The target is a beta-lactamase-inhibitor-like PepSY-like domain-containing protein from Allomuricauda.

Target sequence: MSIMKNLIIVLLLIGSSAQAYAQDVFFKAKLDAEEVPAAIVEAVEKDFPGFSVTEYAAIPLEVVDEEVFVDTTKKPGSEYDTYQLVLTQGNDRYLDATYKVDGELLSTVEHLKNVTPPARVRNSVAEMYPGWTIEKDAFKMVHYEGKKAKERYKLVLGKDDKKMKVFTDENGKILKVS

Starting minibinder sequence: GAYVKLLEATKDGDRKVVTLLYEDDDTGEYVVATATKEGGRTWLRIKASSFDVDMLAIIQEVADRALAELEQQ

All structures here were predicted, and every outcome was computed from their interfaces rather than measured.

## Mutant 1: positions 3 and 57

Changing the binder's Tyr3 to Lys and Ala57 to Pro scored far below the starting design, which remained the working design. Tyr3 had made no consistent contact, while helical Ala57 had rested against target Val25. The mutant could not be placed reliably on the target. Proline may have distorted the helix, though the two effects were not separated.

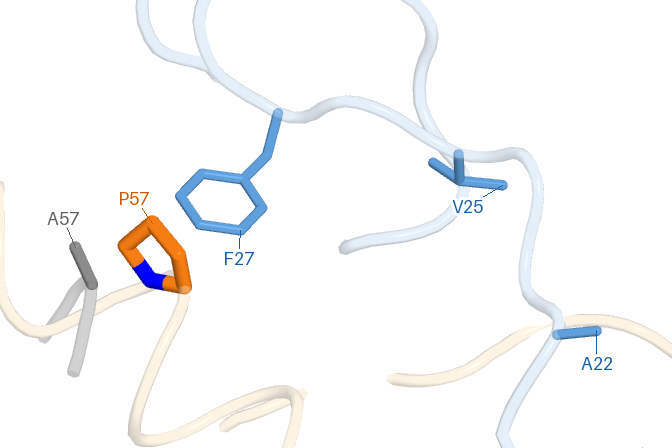
Ala57 to Pro, with the old side chain gray, the new one orange, and target Ala22, Val25 and Phe27 blue. Dashes in these pictures mark polar contacts in a single prediction; the text counts only contacts that most of the models share.

## Mutant 2: positions 54 and 57

Asp54 to Asn with Ala57 to Gly was predicted to be severely damaging and was dropped. Asparagine removed a negative charge that had sat near target Asp96, yet no convincing complex emerged. Glycine could have loosened the helix, and it lacks the methyl group that had faced target Val25, but either mutation might have been responsible.

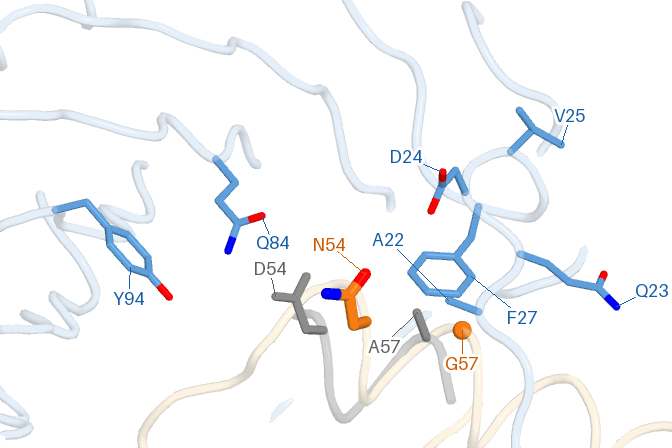
Asp54 to Asn and Ala57 to Gly, with target residues including Val25, Phe27, Gln84 and Tyr94.

## Mutant 3: positions 3 and 46

Tyr3 to Lys with Ile46 to Thr was predicted to be advantageous, and this became the working design. Position 3 still had no lasting contact. Thr46, in the binder's fourth strand, kept the backbone hydrogen bond to target Val68; like isoleucine, threonine is beta-branched and suits a strand. Binder Ala48 gained packing against target Glu66, while binder Val62 left target Leu12. Neither mutation could be credited alone.

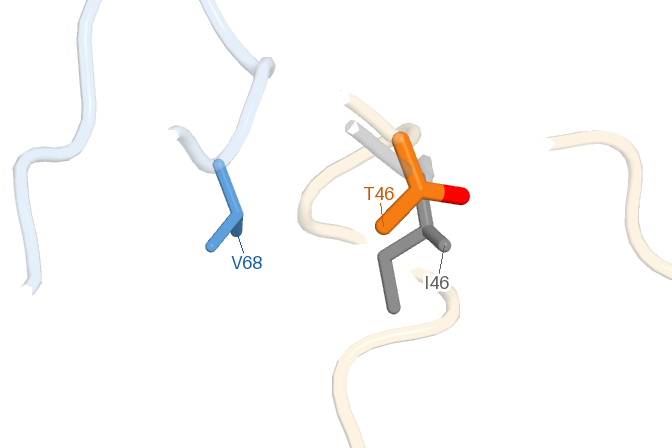
Ile46 to Thr beside target Val68.

## Mutant 4: positions 3 and 5

Lys3 to Arg with Lys5 to Ala scored below the working design and was set aside. Neither lysine had engaged the target consistently. Now Arg3 lay against target Leu12, and Ala5, in the first strand, grazed target Ile9 and Leu11. These added contacts with the target's hydrophobic N-terminal stretch did not explain the decline.

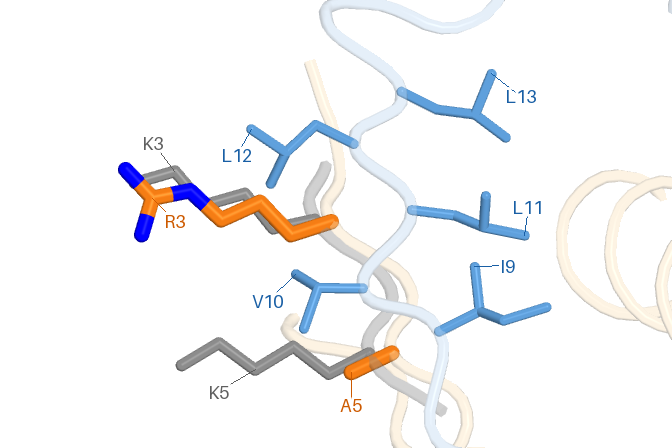
Lys3 to Arg and Lys5 to Ala, with target Ile9 through Leu13.

## Mutant 5: position 49

Ser49 to Asp was predicted to be tolerated, scoring about level, and was not kept. The loop serine had brushed target Val142 and Lys150, and aspartate made similarly faint contact with target Tyr144, Lys147 and Lys150. Despite the nearby lysines, the new charge formed no salt bridge.

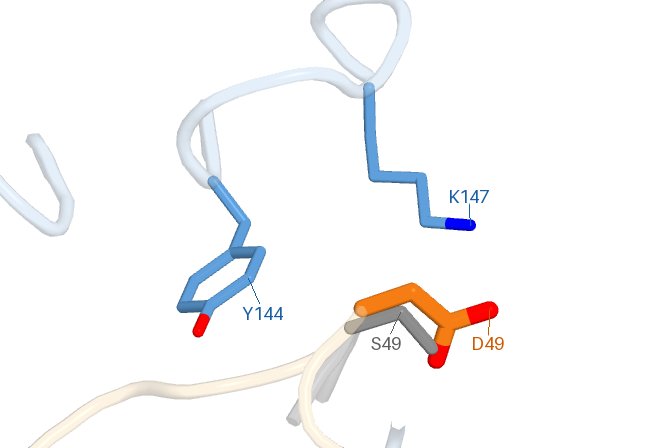
Ser49 to Asp near target Tyr144 and Lys147.

## Mutant 6: position 58

Ile58 to Pro scored above the working design and replaced it. Neither residue at this helix position held a target contact, but the binder shifted on the target. Its Ser49 and Ser50 gained hydrogen bonds to target Lys150, and its Phe51 reached target Val70. Packing was lost between binder Glu29 and target Lys150, and between binder Ala57 and target Val25. The benefit was presumably indirect, with proline altering the helix and reseating the preceding loop.

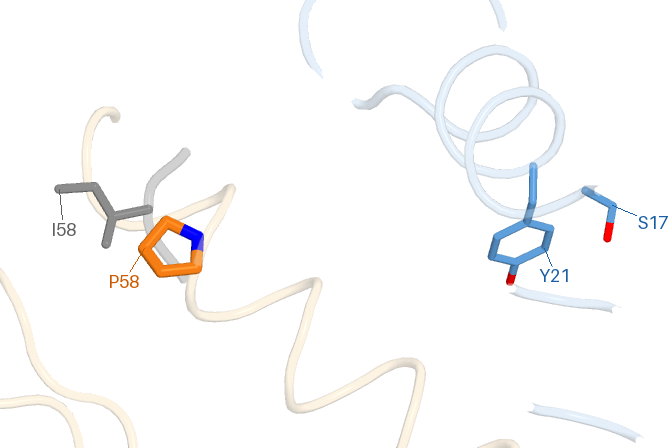
Ile58 to Pro, with target Ser17 and Tyr21.

## Mutant 7: positions 30 and 45

Tyr30 to Lys with Arg45 to Gln scored about even with the working design, which stayed in place. In the third strand, position 30 lost its packing against target Lys176. In the fourth, Gln45 still lay against target Phe69 but traded a salt bridge to target Glu67 for a hydrogen bond. New packing elsewhere, including binder Leu44 against target Thr72, may have compensated.

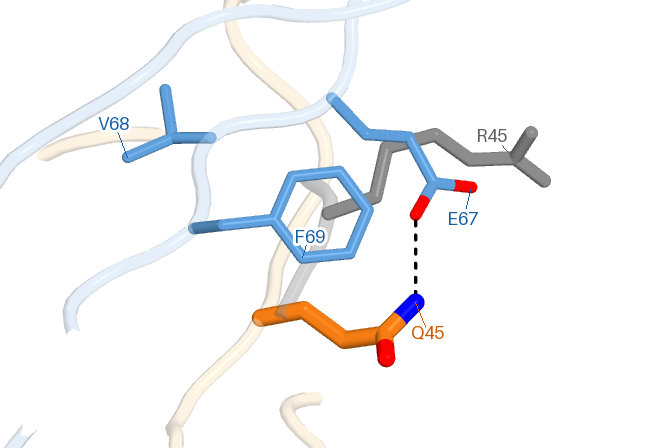
Arg45 to Gln alongside target Glu67, Val68 and Phe69.

## Mutant 8: positions 23 and 72

Together, Glu23 to Lys and Gln72 to His were predicted to be highly damaging and were discarded. Glu23, in the second strand, had formed a salt bridge with target Lys176, whereas helical Gln72 had no regular partner. The mutant had no dependable bound arrangement. Putting one lysine opposite another was the likelier cause, although it was not tested alone.

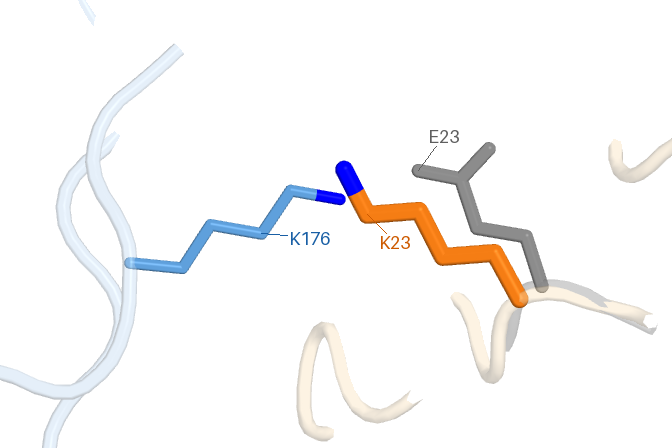
Glu23 to Lys near target Lys176, with the mutant laid onto the earlier design's pose.

## Mutant 9: positions 23 and 48

Glu23 to Asp with Ala48 to Gly scored far below the working design and went no further. Asp23 preserved the salt bridge to target Lys176. Ala48, in a loop, had shared a backbone hydrogen bond with target Glu66 and nestled against target Glu66, Glu67 and Tyr144; glycine only skimmed the first. The binder shifted, and its Asp24 lost a salt bridge to target Lys140. A more flexible loop was a plausible cause, but the shorter acid could also have contributed.

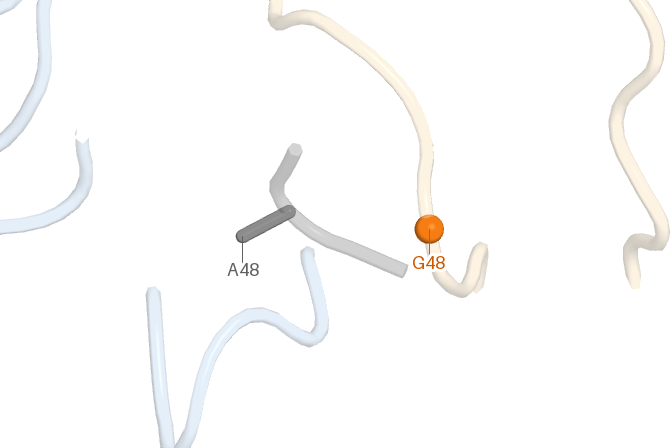
Ala48 to Gly, with the old binder laid onto the new pose and no target residue close enough to draw.

## Mutant 10: position 56

On its own, Leu56 to Ser was predicted to be severely damaging, so leucine stayed. It had reached from the helix to target Phe27 and Val70, and with serine the binder found no reliable position. A small polar side chain probably could not cover that hydrophobic patch.

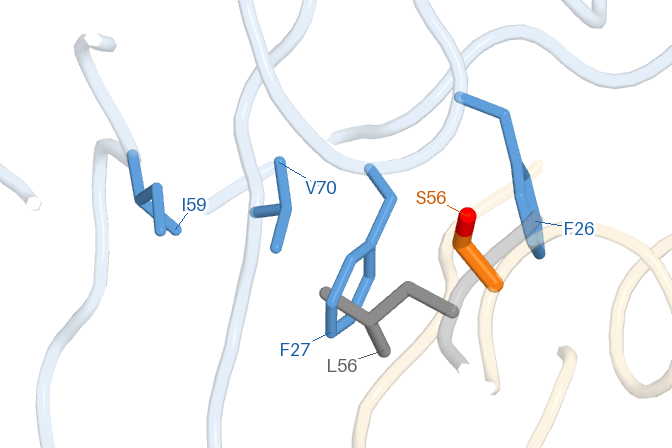
Leu56 to Ser, with target Phe26, Phe27, Ile59 and Val70.

## Mutant 11: positions 41 and 56

Arg41 to Asn with Leu56 to Trp scored far below the working design and was rejected. The predicted complex was too uncertain to interpret. Asparagine lacked the charge for the fourth strand's salt bridge to target Asp71, and tryptophan may have been too bulky for leucine's place against target Phe27 and Val70.

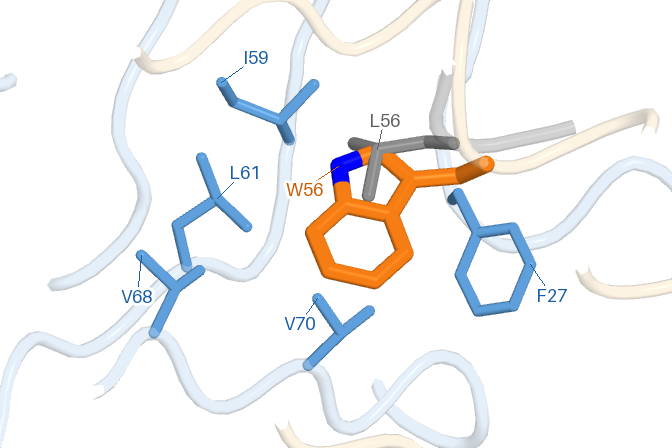
Leu56 to Trp, with target Phe27, Ile59, Leu61, Val68 and Val70.

## Mutant 12: positions 53 and 64

Val53 to Pro with Asp64 to Gly was predicted to be advantageous, and both helix mutations were carried forward. Val53 had contacted target Lys28, Ile59 and Gln84; proline sat against target Gln84 and Asp96. Position 64, previously without a partner, now grazed target Val25. Binder Leu44 gained packing with target Phe27 and binder Gln60 with target Val25, while binder Leu56 exchanged target Val70 for target Ile59. Proline often suits the start of a helix, as here, but its contribution was not isolated.

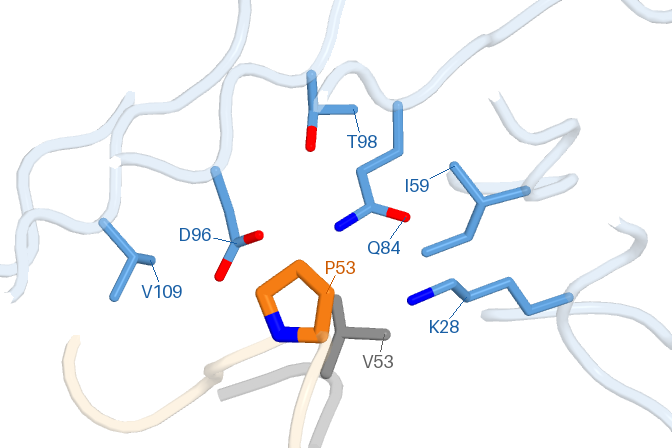
Val53 to Pro, with target residues including Lys28, Ile59, Gln84 and Asp96.

## Mutant 13: position 26

Asp26 to Ala scored below the working design and was not retained. Both loop residues lay against target Lys140, but only aspartate could form a salt bridge with it. That suggested the charge mattered beyond simple packing.

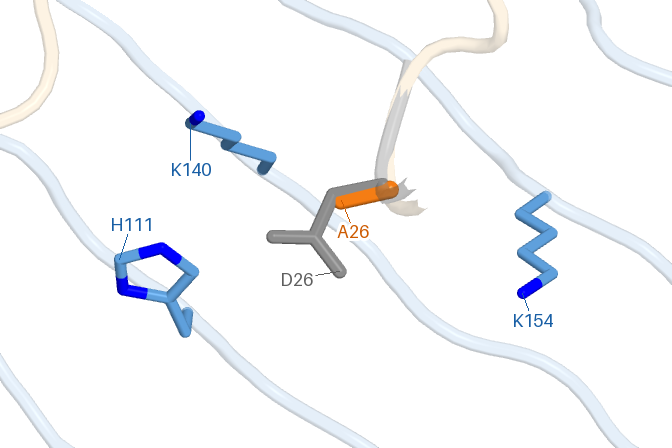
Asp26 to Ala, with target His111, Lys140 and Lys154.

## Mutant 14: positions 40 and 49

Gly40 to Asp with Ser49 to Asp was predicted to be tolerated without real gain, leaving the working design unchanged. Loop position 40 had no persistent contact either way. Position 49 exchanged a backbone hydrogen bond to target Lys150 for packing against it, and binder Glu29 gained a salt bridge to target Arg152. As in mutant 5, Asp49 formed no ion pair.

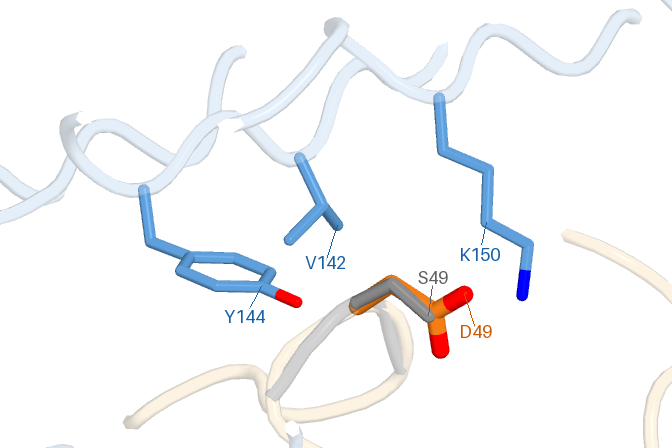
Ser49 to Asp beside target Val142, Tyr144 and Lys150.

## Mutant 15: positions 40 and 57

Pairing Gly40 to Asp with Ala57 to Pro was predicted to be damaging, and the pair was dropped. Neither position held a target contact before or after, but binder Gln60 lost its packing against target Phe27. Since Asp40 had been tolerated in mutant 14, and Pro57 had also appeared in mutant 1, disturbance of the helix was the more likely explanation.

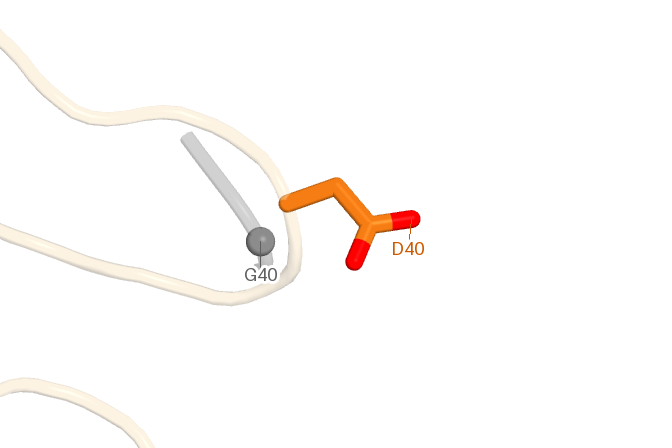
Gly40 to Asp, with no target residue near enough to draw.

## Mutant 16: position 56

Leu56 to Trp, this time alone, scored far below the working design and was discarded. Leucine had contacted target Phe27 and Ile59; tryptophan met target Phe27 and Val70. The fourth strand's contacts also rearranged, with binder Leu44 losing target Phe27. Taken with the serine result, this suggested a site that needed a hydrophobic side chain of moderate size.

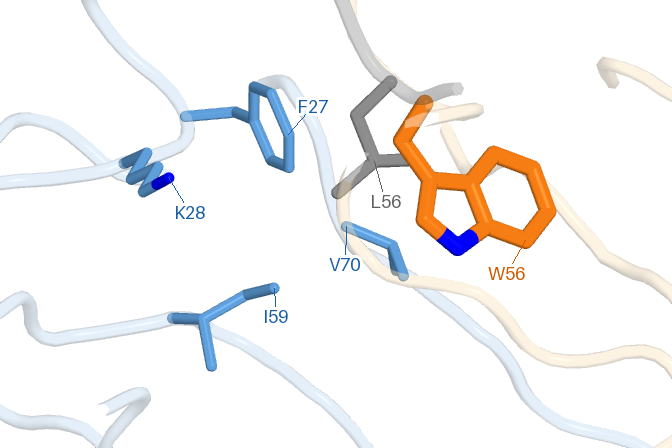
Leu56 to Trp among target Phe27, Lys28, Ile59 and Val70.

## Mutant 17: positions 60 and 65

Gln60 to Ser with Arg65 to Gln was predicted to be damaging and was not adopted. From the helix, Gln60 had lain across target Val25, Phe26 and Phe27, hydrogen bonding to the backbone of the last. Serine only brushed target Phe26. Position 65 had no stable contact in either form, so the lost reach at 60 probably mattered more.

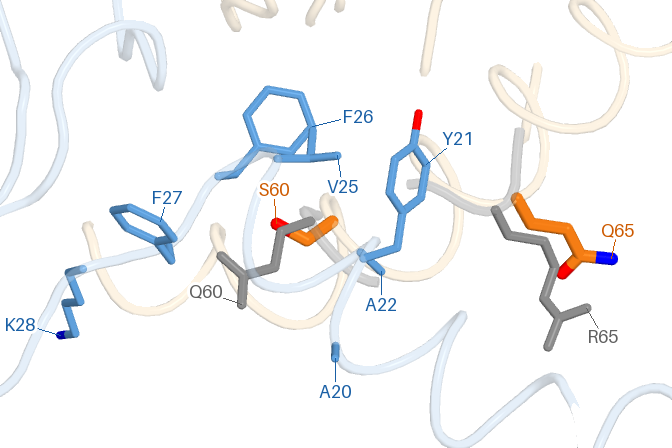
Gln60 to Ser and Arg65 to Gln, with target residues including Val25, Phe26 and Phe27.

## Mutant 18: position 60

Gln60 to Asn scored below the working design, so glutamine stayed. Asparagine kept the packing against target Phe26 but lost target Val25 and Phe27, including the hydrogen bond. It offers the same amide on a chain one methylene shorter, which again pointed to reach.

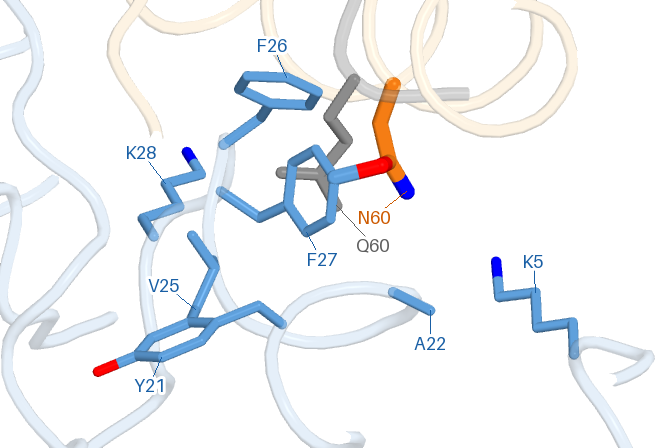
Gln60 to Asn, with target residues including Val25, Phe26, Phe27 and Lys28.

## The final design

The best design overall was mutant 12, which scored far above the start and had a confidently predicted interface. It carried Tyr3 to Lys, Ile46 to Thr, Val53 to Pro, Ile58 to Pro and Asp64 to Gly.

Final sequence: GAKVKLLEATKDGDRKVVTLLYEDDDTGEYVVATATKEGGRTWLRTKASSFDPDMLAPIQEVAGRALAELEQQ

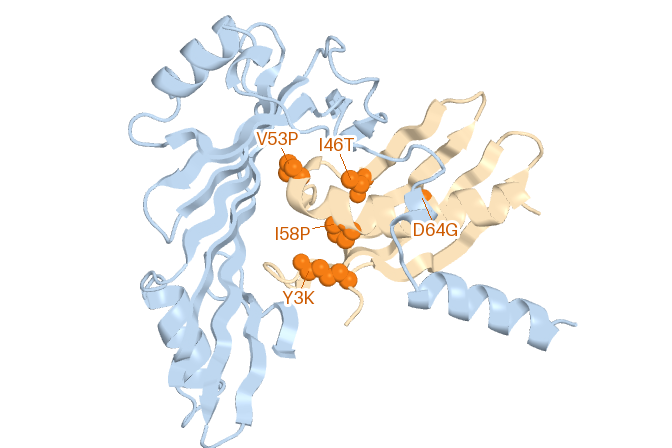
The final complex, with the target pale blue, the binder pale orange and side chains that differ from the start as orange spheres.

## What the target wants

The predictions favored a binder that paired backbone to backbone with the target, through binder positions 42, 44, 46 and 48 opposite target Thr72, Val70, Val68 and Glu66. Beside this pairing, binder Phe51, never varied, covered target Ile59, Leu61, Val68 and Val70. The clearest side-chain preferences were a medium-sized hydrophobic residue, leucine, at 56, a long amide, glutamine, at 60, and an acid at 26 facing target Lys140. Binder acids at 23, 24 and 29 also met target lysines.

Backbone shape appeared to matter too. Proline was favored at 58 without a contact of its own, and at 53 together with Gly64, whereas both mutants with proline at 57 scored lower. Positions 30, 40, 45 and 49 accepted the polar or charged replacements tried in at least one mutant each.

The predictions argued against a small polar or very bulky residue at 56, a shorter side chain at 60, and removing the charge at 26. With less certainty, because the mutations came in pairs, they also argued against a positive charge at 23 and glycine at 48 or 57.